# A nanobody on the helical face of an anti-sigma factor antagonist

## The surface under the binder

The nanobody covers a mostly nonpolar patch built from helices, where glycines leave little side chain in the way and polar or charged residues line the margins. Nearby loops complete the site. The target is an anti-sigma factor antagonist from Eubacteriales Family XIII. Incertae Sedis, a class of protein that frees sigma factors by engaging their inhibitors. Everything below, shapes and outcomes alike, was computed from modelled structures, so each effect on binding is a prediction and not a measurement.

Target sequence: MSLKIQSKFNEELEKWDFVAAGEVDISTAPQLRELLNGAYQEKKADILIHMDDLTYIDSTGLGVIIGAFGRMQENKNKITLINPKENIKKLLSITSLDRILCSEI

Starting nanobody sequence: QVQLQESGGGLVQPGGSLRLSCAASGDGDSDYLMGWYRQAPGHQRELVAVKSEDGFALYTESVKGRFTISRDNARKMVYLQMNSLKPEDTAVYYCNALAGPGKVSRGDFPAYWGQGTQVTVSS

Predicted starting complex, target first:
């Protein structure tokens, strides 16, 4: 219906694992922003966002991810998007954000 | 619904600086993801910098530390300050705005592009 996010710090990788399912748009983007910012404030580390079950993201959602990533760059941390669906891959390719966010796809 | 106009390009020597400007006009909704892209002859258009509404920016690796993207939301302006220019920075630079919420087709994300401004860095 909207957006479901689970987050867990992966002790072996020393990275955050986020699992996002549903849709990121203007109504759900604030939830993503709060969770990303909260995780990073709790522990400064790279964030992996697993997108296997994310069916939609728009420019508002991308802006949230970019804002979080930009904030993390001072500590040389990054956000990596894992397994985006084809529609989301197309958006990332059109904007060329795949070169920054999807290094390991 | 949004029109973008770049300015500020030109010919400079290596090590020089330029400041590009992009004026946005049209649509009243201003929650766009704004960025600068560039395209050299024979190459694909590549991302240079992108800035979200909350003021944080991402840069492609080759320009980090040399280029700074900024926004003046009140004037609907986006800027790219380019310092320590190198010959490989020679390209047509494009301003981009990815449409925000309020105009959405699934699988079709409207993006607005300017006409481009030429930057030439030559010795």
């Amino acid at each position: 219906m909207s957006l479901k996010i689970q987050s867990k710090f992966n002790e072996e990788l020393e990275k955050w694992d986020f699992v996002a399912a549903g849709e990121v748009d203007i109504s759900t983007a604030p939830q993503l922003r709060e969770l990303l910012n909260g995780a990073y404030q709790e522990k400064k580390a790279d964030i992996l966002i697993h997108m296997d079950d994310l069916t939609y993201i728009d420019s508002t959602g991308l802006g949230v991810i970019i804002g979080a990533f930009g904030r993390m760059q001072e500590n040389k941390n990054k956000i990596t998007l894992i397994n985006p669906k084809e529609n989301i891959k197309k958006l990332l390719s059109i904007t060329s954000l795949d070169r920054i966010l999807c290094s390991e796809i | 619904q949004v029109q973008l106009q770049e300015s500020g390009g030109g010919l400079v020597q290596p090590g020089g600086s330029l400041r590009l400007s992009c004026a946005a006009s049209g649509d009243g909704d201003s929650d766009y993801l704004m960025g600068w892209y560039r395209q050299a002859p024979g190459h694909q258009r590549e991302l240079v910098a992108v800035k979200s509404e909350d003021g944080f920016a991402l840069y492609t690796e080759s320009v980090k530390g040399r280029f700074t993207i900024s926004r003046d939301n009140a004037r609907k302006m986006v800027y790219l300050q380019m310092n320590s220019l190198k010959p490989e920075d020679t390209a047509v630079y494009y301003c981009n705005a990815l449409a925000g919420p309020g105009k959405v087709s699934r699988g079709d994300f409207p993006a607005y592009w300017g006409q481009g401004t030429q930057v030439t860095v030559s010795s």

Residues are numbered sequentially along each chain. In the starting design, the binder's CDR2 lay along the target helix from Gly63 to Gln73. CDR3 reached target residues Ser59, Leu91 and Thr95, and its Arg106 formed a salt bridge with target Glu23. This design was the first incumbent.

## CDR2 and CDR3 against the helices

The first design combined four replacements: L33N in CDR1, S52R and Y59R in CDR2, and L98P in CDR3. Its predicted affinity was far lower, and the incumbent stayed. Leu33 had packed against target Ile66, Ser52 against Gly63, and Leu98 against Ser59, Leu91 and Thr95, while Tyr59 only grazed Ile100. The model found no trustworthy placement for the new side chains. Polar or charged groups probably suited these nonpolar contacts poorly, though the four effects cannot be separated.

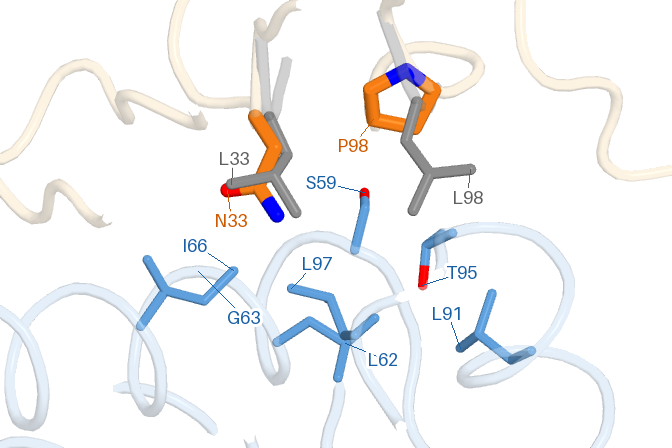
L33N and L98P near target residues Ser59, Leu62, Ile66, Leu91 and Thr95, with the variant laid onto the earlier design's pose; the old side chains are gray, the new ones orange and the target's residues blue. The close-ups each come from a single predicted structure, whose polar contacts are dashed; the text counts only contacts that most of the models share.

The next design carried V50F and S52R in CDR2 with P101K in CDR3. It was predicted to bind far worse and was dropped. In the incumbent, Val50 packed against target Ile66, Ser52 against Gly63, and Pro101 against Ile26. Again no reliable pose emerged. All three replacements added bulk, which may have been hard to accommodate, but no single one can be blamed.

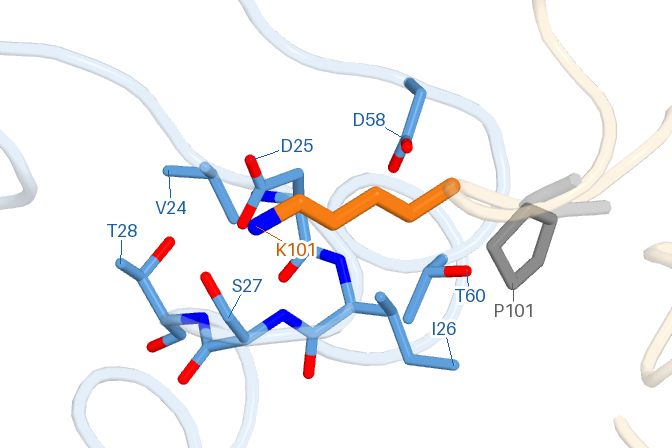
P101K near target residues Asp25, Ile26, Asp58 and Thr60, with the variant laid onto the earlier design's pose.

F56W, a single replacement in CDR2, left predicted binding about unchanged, so the incumbent was kept. Phe56 had packed against target Gly67, Gly70 and Arg71, and Trp56 did the same. Elsewhere, binder Lys64 gained packing on Gln73 while Pro101 lost Ile26. One large aromatic ring seemingly did the work of another here.

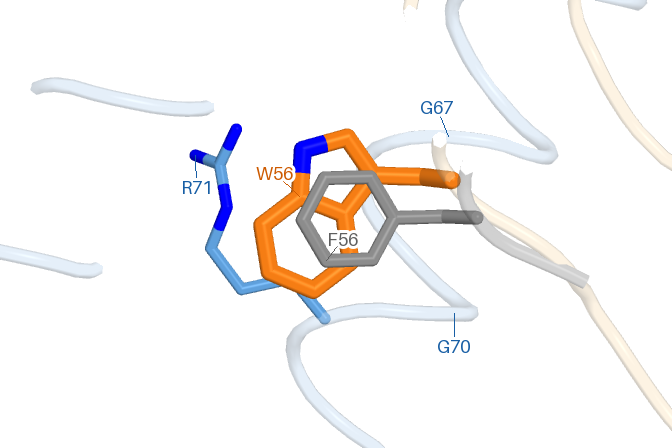
F56W beside target residues Gly67, Gly70 and Arg71.

Another design joined S52R and F56L in CDR2 to L98Y and G100S in CDR3. The combination was predicted to be severely damaging and was not kept. It put at stake Ser52's contact with target Gly63, the Phe56 ring over Gly67, Gly70 and Arg71, and Leu98's packing on Ser59, Leu91 and Thr95; Gly100 had only brushed Ser59. None of the replacements could be placed with confidence. Leucine lacks the aromatic ring of phenylalanine, which may have mattered, but the result belongs to the set.

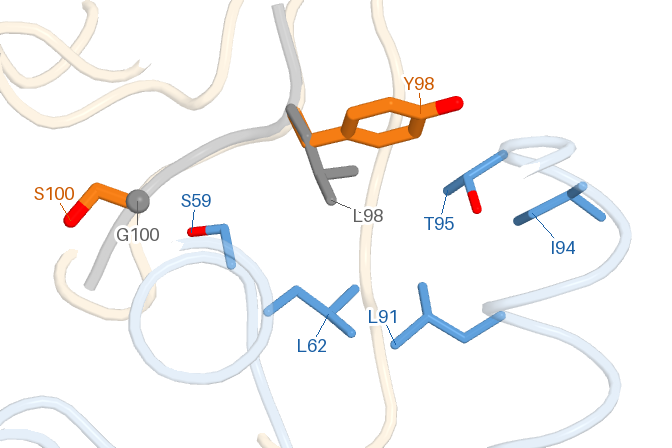
L98Y and G100S near target residues Ser59, Leu62, Leu91, Ile94 and Thr95.

## CDR1 and its neighbours

Y32D changed one CDR1 residue, and predicted affinity was far higher; the design became the incumbent. The contacts do not explain why. Neither Tyr32 nor Asp32 held a steady contact with the target in these models. Binder Lys64 gained packing on target Gln73, but Asp54 lost its salt bridge with Arg71. The benefit can be credited to this replacement, though not to any visible new bond.

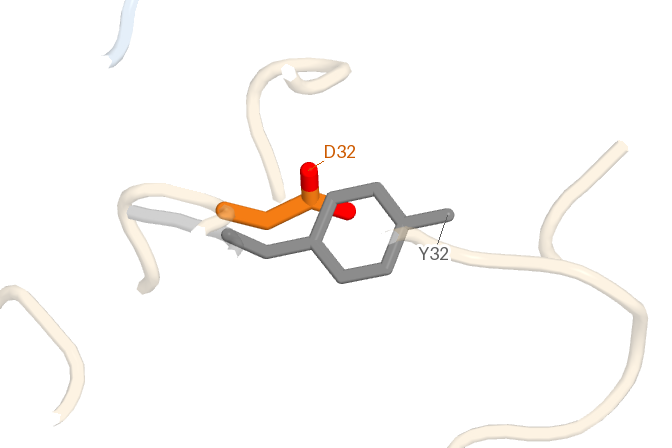
Y32D in CDR1, with no target residue close enough to be drawn.

On that background came S30R in CDR1, F56Y in CDR2 and S105P in CDR3. Predicted binding was reduced, and the incumbent remained. Positions 30 and 105 touched nothing steadily before or after. Tyr56 kept target Gly67 and Arg71 but lost Gly70. There were gains too: Leu33 and Ser52 packed on Gly63, and binder Asp54 formed a salt bridge with target Arg33. These contacts give no clear reason for the decline.

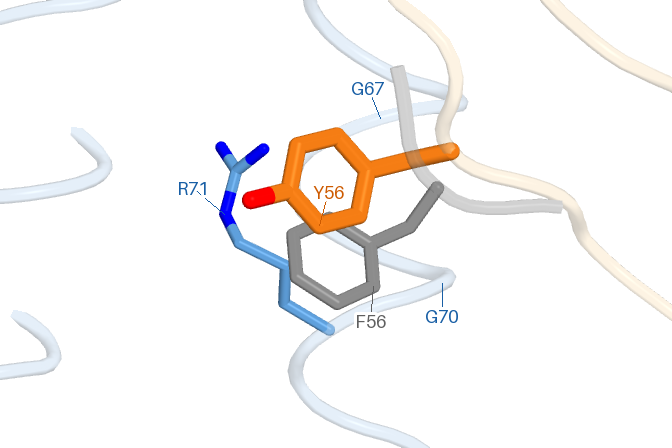
F56Y beside target residues Gly67, Gly70 and Arg71.

L33Y, Y59W, L98P and G100D were then tried together, and predicted affinity was far lower; none was carried forward. Tyr33 actually touched more of the target than Leu33 had, reaching Ser59, Leu62, Ile66 and Leu97 instead of Leu62 alone. Asp32 now hydrogen-bonded to Ser59 and to the backbone of Thr60. Against this, Pro98 kept only Ser59 of Leu98's three partners, Tyr59's backbone hydrogen bond to Gln73 disappeared, and Asp100 lost even the light touch of Gly100. The smaller proline probably filled the Leu91 and Thr95 region less well.

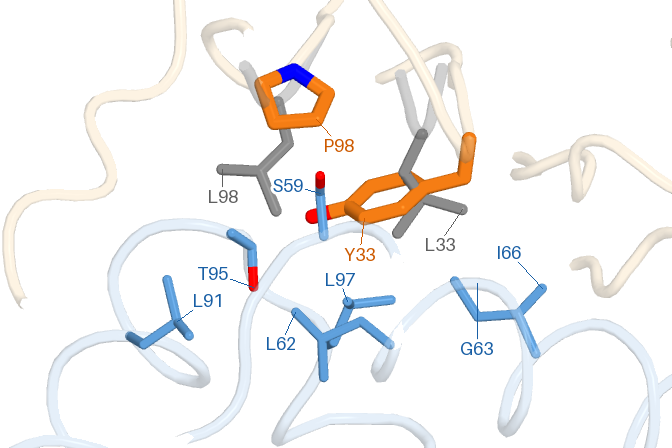
L33Y and L98P near target residues Ser59, Leu62, Ile66, Leu91, Thr95 and Leu97.

## The flanks of CDR2 and CDR3

The next four replacements were A57V and L58D in CDR2 with R106H and F109V in CDR3. This design was predicted to bind far worse, so the incumbent held. Leu58 had packed on target Ile66, Phe69, Gln73 and Ile100. Arg106 had packed on Met1 and Tyr56 and paired with Glu23, Phe109 had packed on Leu91, and Ala57 had merely grazed Gly70 and Gln73. No dependable pose was found for the new residues. An acidic side chain at position 58 would probably be unwelcome among such nonpolar neighbours, but its share of the loss is unknown.

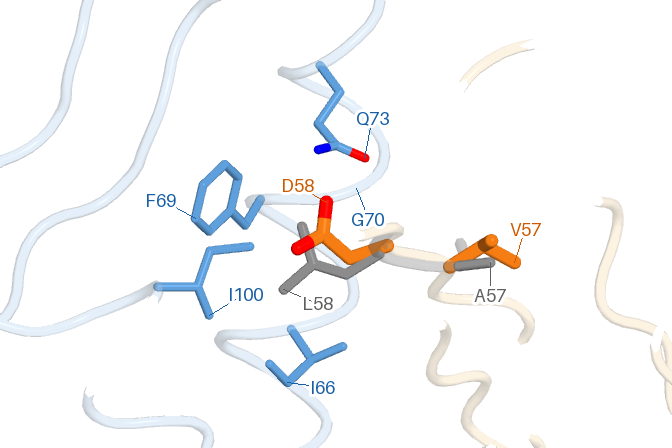
L58D and A57V near target residues Ile66, Phe69, Gly70, Gln73 and Ile100, with the variant laid onto the earlier design's pose.

P101L stood alone in CDR3, and it was predicted to be highly damaging; the proline stayed. Pro101 had packed on target Asp58. Leu101 instead packed on Ser59, Leu91 and Thr95, and the whole pose shifted. Asp54 regained its salt bridge with Arg71, but Phe56 lost Gly67, Tyr59 lost its backbone hydrogen bond to Gln73, and Lys64 lost its packing there. Leucine's greater size and flexibility may have favored this different, poorer arrangement.

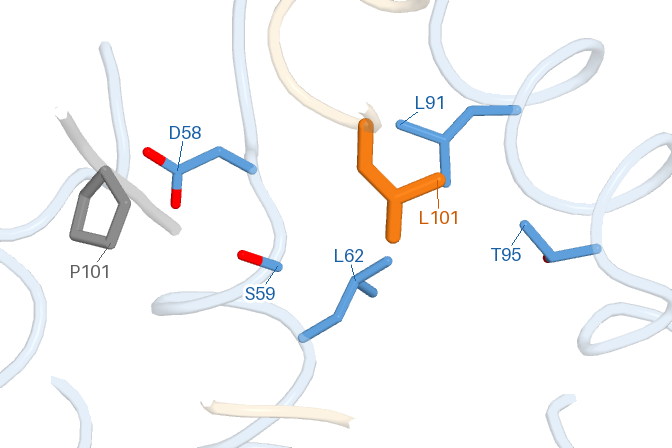
P101L near target residues Asp58, Ser59, Leu62, Leu91 and Thr95, with the old binder laid onto the new pose.

L33W, V50L, L58W and R106G spanned all three loops. Predicted binding was greatly reduced, and the incumbent was unchanged. Trp33 packed on target Leu62 and Ile66, but Leu50 only skimmed Ile66, which Val50 had packed against. Trp58 kept Phe69 and Ile100 while losing Ile66 and Gln73. Gly106 had no side chain to replace arginine's salt bridge with Glu23, a likely part of the cost. The pose shifted as well, so the separate contributions stay blurred.

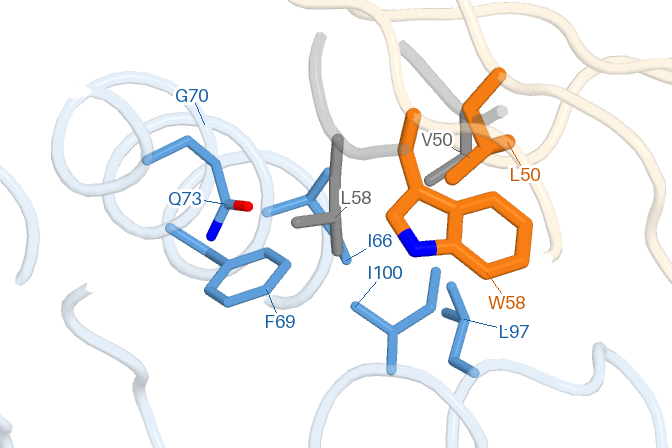
L58W and V50L near target residues Ile66, Phe69, Gly70, Gln73, Leu97 and Ile100.

## The glycine-lined stretch of helix

The following design held L33I in CDR1, S52P and F56Y in CDR2, and S105P in CDR3. It was predicted to bind better, and all four replacements were carried forward. Ile33 packed on target Ser59, Leu62, Gly63 and Ile66, where Leu33 had met only Leu62. Pro52 packed on Gly63 and Ile66, where Ser52 had barely reached Gly63. Tyr56 retained Phe56's three partners, and Pro105 stayed clear of the target. Asp32 now hydrogen-bonded to Ser59 and Thr60, although Leu98 gave up Thr95. The broader nonpolar packing plausibly helped, but the credit is shared.

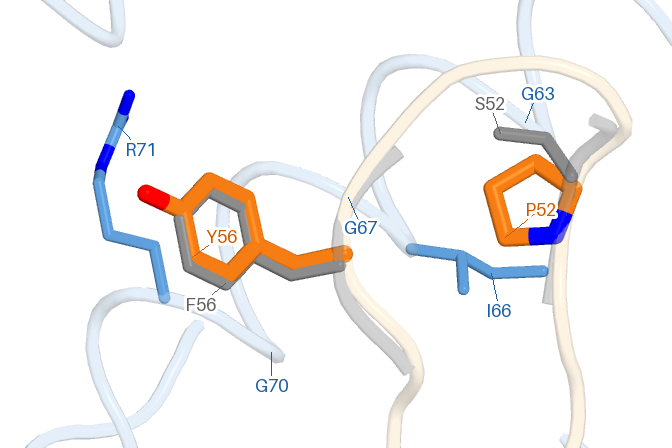
F56Y and S52P near target residues Gly63, Ile66, Gly67, Gly70 and Arg71.

Y56F restored the earlier phenylalanine in CDR2, alongside Y59W in CDR2 and G100P in CDR3. Predicted affinity was lower, and the incumbent stayed. Phe56 kept target Gly70 and Arg71 but not Gly67. Trp59 preserved the backbone hydrogen bond to Gln73 and added packing on it, while Pro100 only skimmed Ser59 and Thr60. Lys64 lost Gln73. With contacts both gained and lost, the models do not single out a cause.

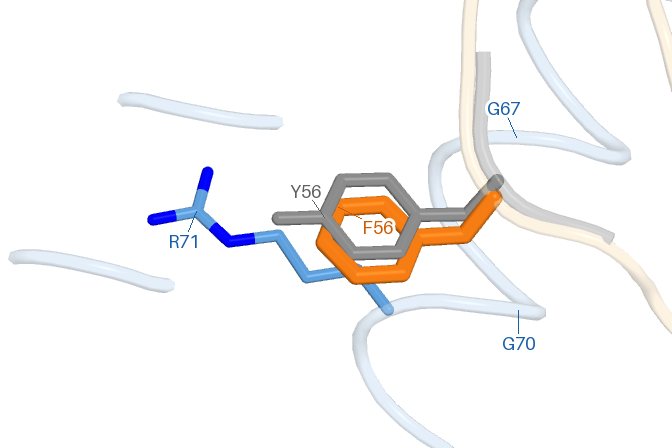
Y56F beside target residues Gly67, Gly70 and Arg71.

Y56W and L58Y in CDR2 were combined with L98P in CDR3. The design was predicted to bind far worse and was set aside. Trp56 traded target Gly67 for Glu74 while keeping Gly70 and Arg71. Tyr58 lost Ile66 but reached Ile100 as well as Phe69 and Gln73. Pro98 had no steady contact, whereas Leu98 had packed on Ser59 and Leu91. That lost nonpolar packing may account for some of the decline.

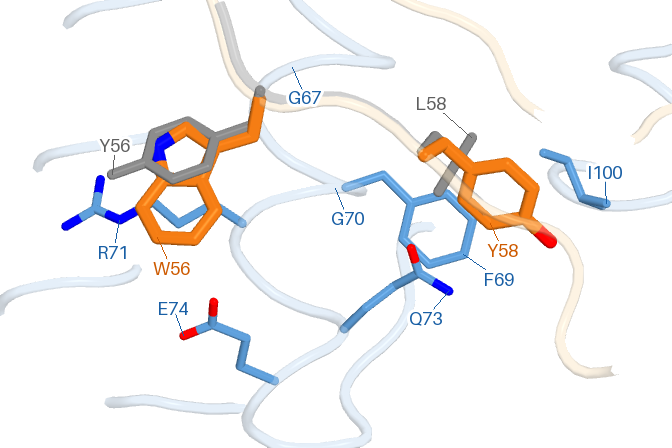
L58Y and Y56W near target residues Phe69, Gly70, Arg71, Gln73, Glu74 and Ile100.

Y56W was also tested by itself, and predicted binding was essentially unchanged, leaving the incumbent in place. Trp56 kept target Gly67, Gly70 and Arg71 and added Glu74. The extra contact brought no predicted gain, but the aromatic swap was tolerated. The preceding combination's large loss therefore probably came mainly from L58Y, L98P or both.

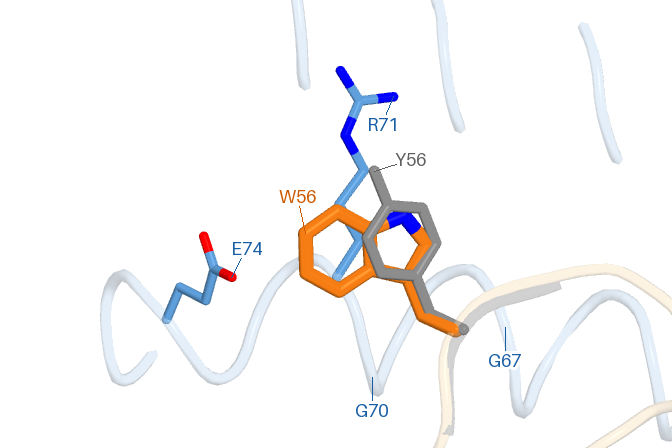
Y56W beside target residues Gly67, Gly70, Arg71 and Glu74.

## The Ser59 end and the CDR3 contacts

Y59F in CDR2 was joined by R106I and F109R in CDR3. Predicted affinity was lower, and the incumbent was retained. Phe59 kept the backbone hydrogen bond to target Gln73, as that bond does not rely on the side chain. Ile106 packed on Asp58, Leu62 and Leu91 but could not replace arginine's salt bridge with Glu23. Arg109 lost Phe109's packing on Leu91, and Ala99 lost its backbone hydrogen bond to Ser59. Exchanging the charged and aromatic residues at 106 and 109 probably hurt, though the two cannot be told apart.

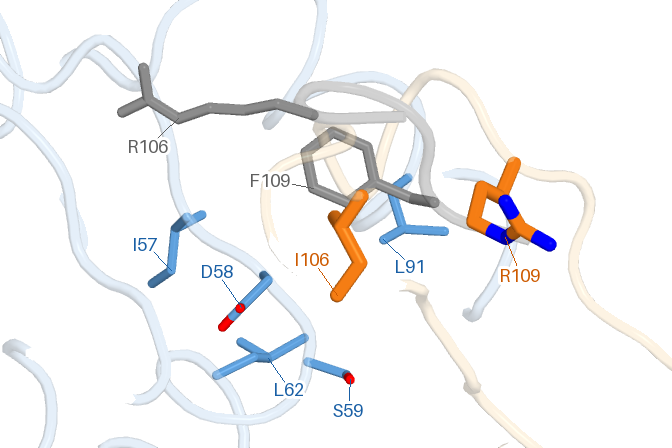
R106I and F109R near target residues Ile57, Asp58, Ser59, Leu62 and Leu91, with the old binder laid onto the new pose.

D32H and I33Q in CDR1 were paired with P52Q in CDR2. This trio was predicted to be strongly damaging and went no further. His32 lost all of Asp32's hydrogen bonds and packing at target Ser59 and Thr60. Gln33 only grazed the residues Ile33 had packed against, and Gln52 kept Gly63 but lost Ile66. Polar glutamines were probably poor substitutes for nonpolar side chains here, but the three losses came together.

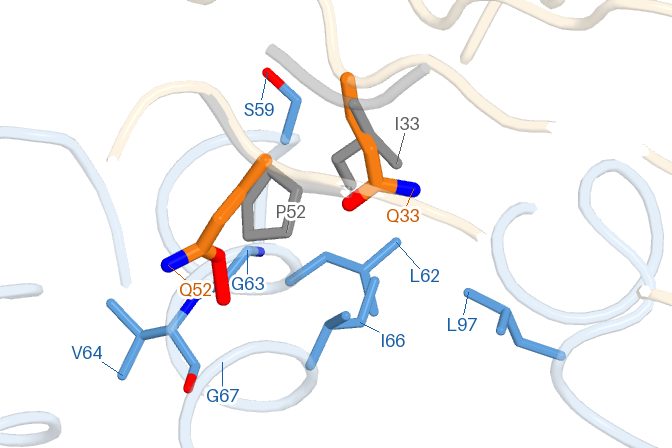
I33Q and P52Q near target residues Ser59, Leu62, Gly63, Ile66 and Leu97.

S30R and D31F in CDR1 accompanied G100K in CDR3. Predicted affinity was higher, and all three replacements entered the incumbent. Neither Arg30 nor Phe31 touched the target steadily, and Lys100 merely skimmed Ser59 and Thr60. Asp32 added packing on Thr60 and Leu98 regained Thr95, while Leu58 lost Ile66. These modest shifts do not clearly explain the improvement or show which replacement mattered.

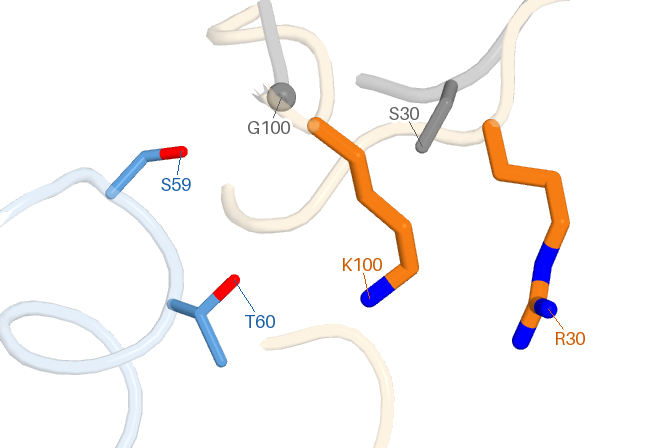
G100K and S30R near target residues Ser59 and Thr60.

L98M, a lone replacement in CDR3, left predicted binding much the same, so the leucine stayed. Met98 packed on target Ser59 and Thr95, just as Leu98 had. The two side chains are both nonpolar and similar in size, which fits the near-equal result.

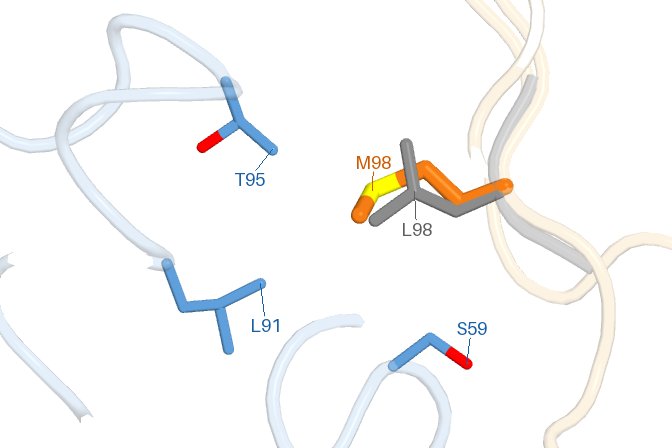
L98M near target residues Ser59, Leu91 and Thr95.

The best design overall was therefore the incumbent carrying S30R, D31F, Y32D, L33I, S52P, F56Y, G100K and S105P. It was predicted to bind far better than the starting nanobody, with a confidently modelled interface.

Final nanobody sequence: QVQLQESGGGLVQPGGSLRLSCAASGDGDRFDIMGWYRQAPGHQRELVAVKPEDGYALYTESVKGRFTISRDNARKMVYLQMNSLKPEDTAVYYCNALAKPGKVPRGDFPAYWGQGTQVTVSS

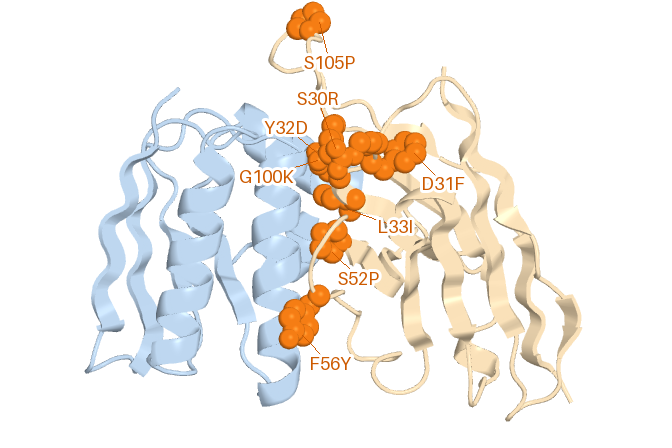
The whole final complex, with the target in pale blue, the binder in pale orange and the side chains that differ from the start as orange spheres.

## What this target wants from a binder

The predictions favor aspartate at binder position 32. Y32D alone brought a large predicted gain, and later models placed Asp32 in hydrogen bonds with target Ser59 and Thr60. Beside it, position 33 appears to want a compact nonpolar side chain. Isoleucine came with a gain, while asparagine, glutamine, tyrosine and tryptophan appeared only in losing combinations.

Over the helix, position 56 favors an aromatic ring: phenylalanine, tyrosine and tryptophan were nearly interchangeable where tested singly. Proline at 52 looks promising, whereas arginine and glutamine there accompanied large losses. Val50 and Leu58 are best kept, since every replacement tried at either belonged to a much poorer design, though none was isolated.

In CDR3, position 98 favors a flexible nonpolar side chain. Methionine matched leucine, but proline appeared in three sharply weaker combinations. Pro101 deserves the firmest protection, because P101L alone was highly damaging in the predictions. Arg106 should be kept for its salt bridge with target Glu23 and Phe109 for its packing on Leu91, with the caution that their replacements were always tested in company. Arg30, Phe31 and Lys100 arrived together in an improved design, so their separate value remains open.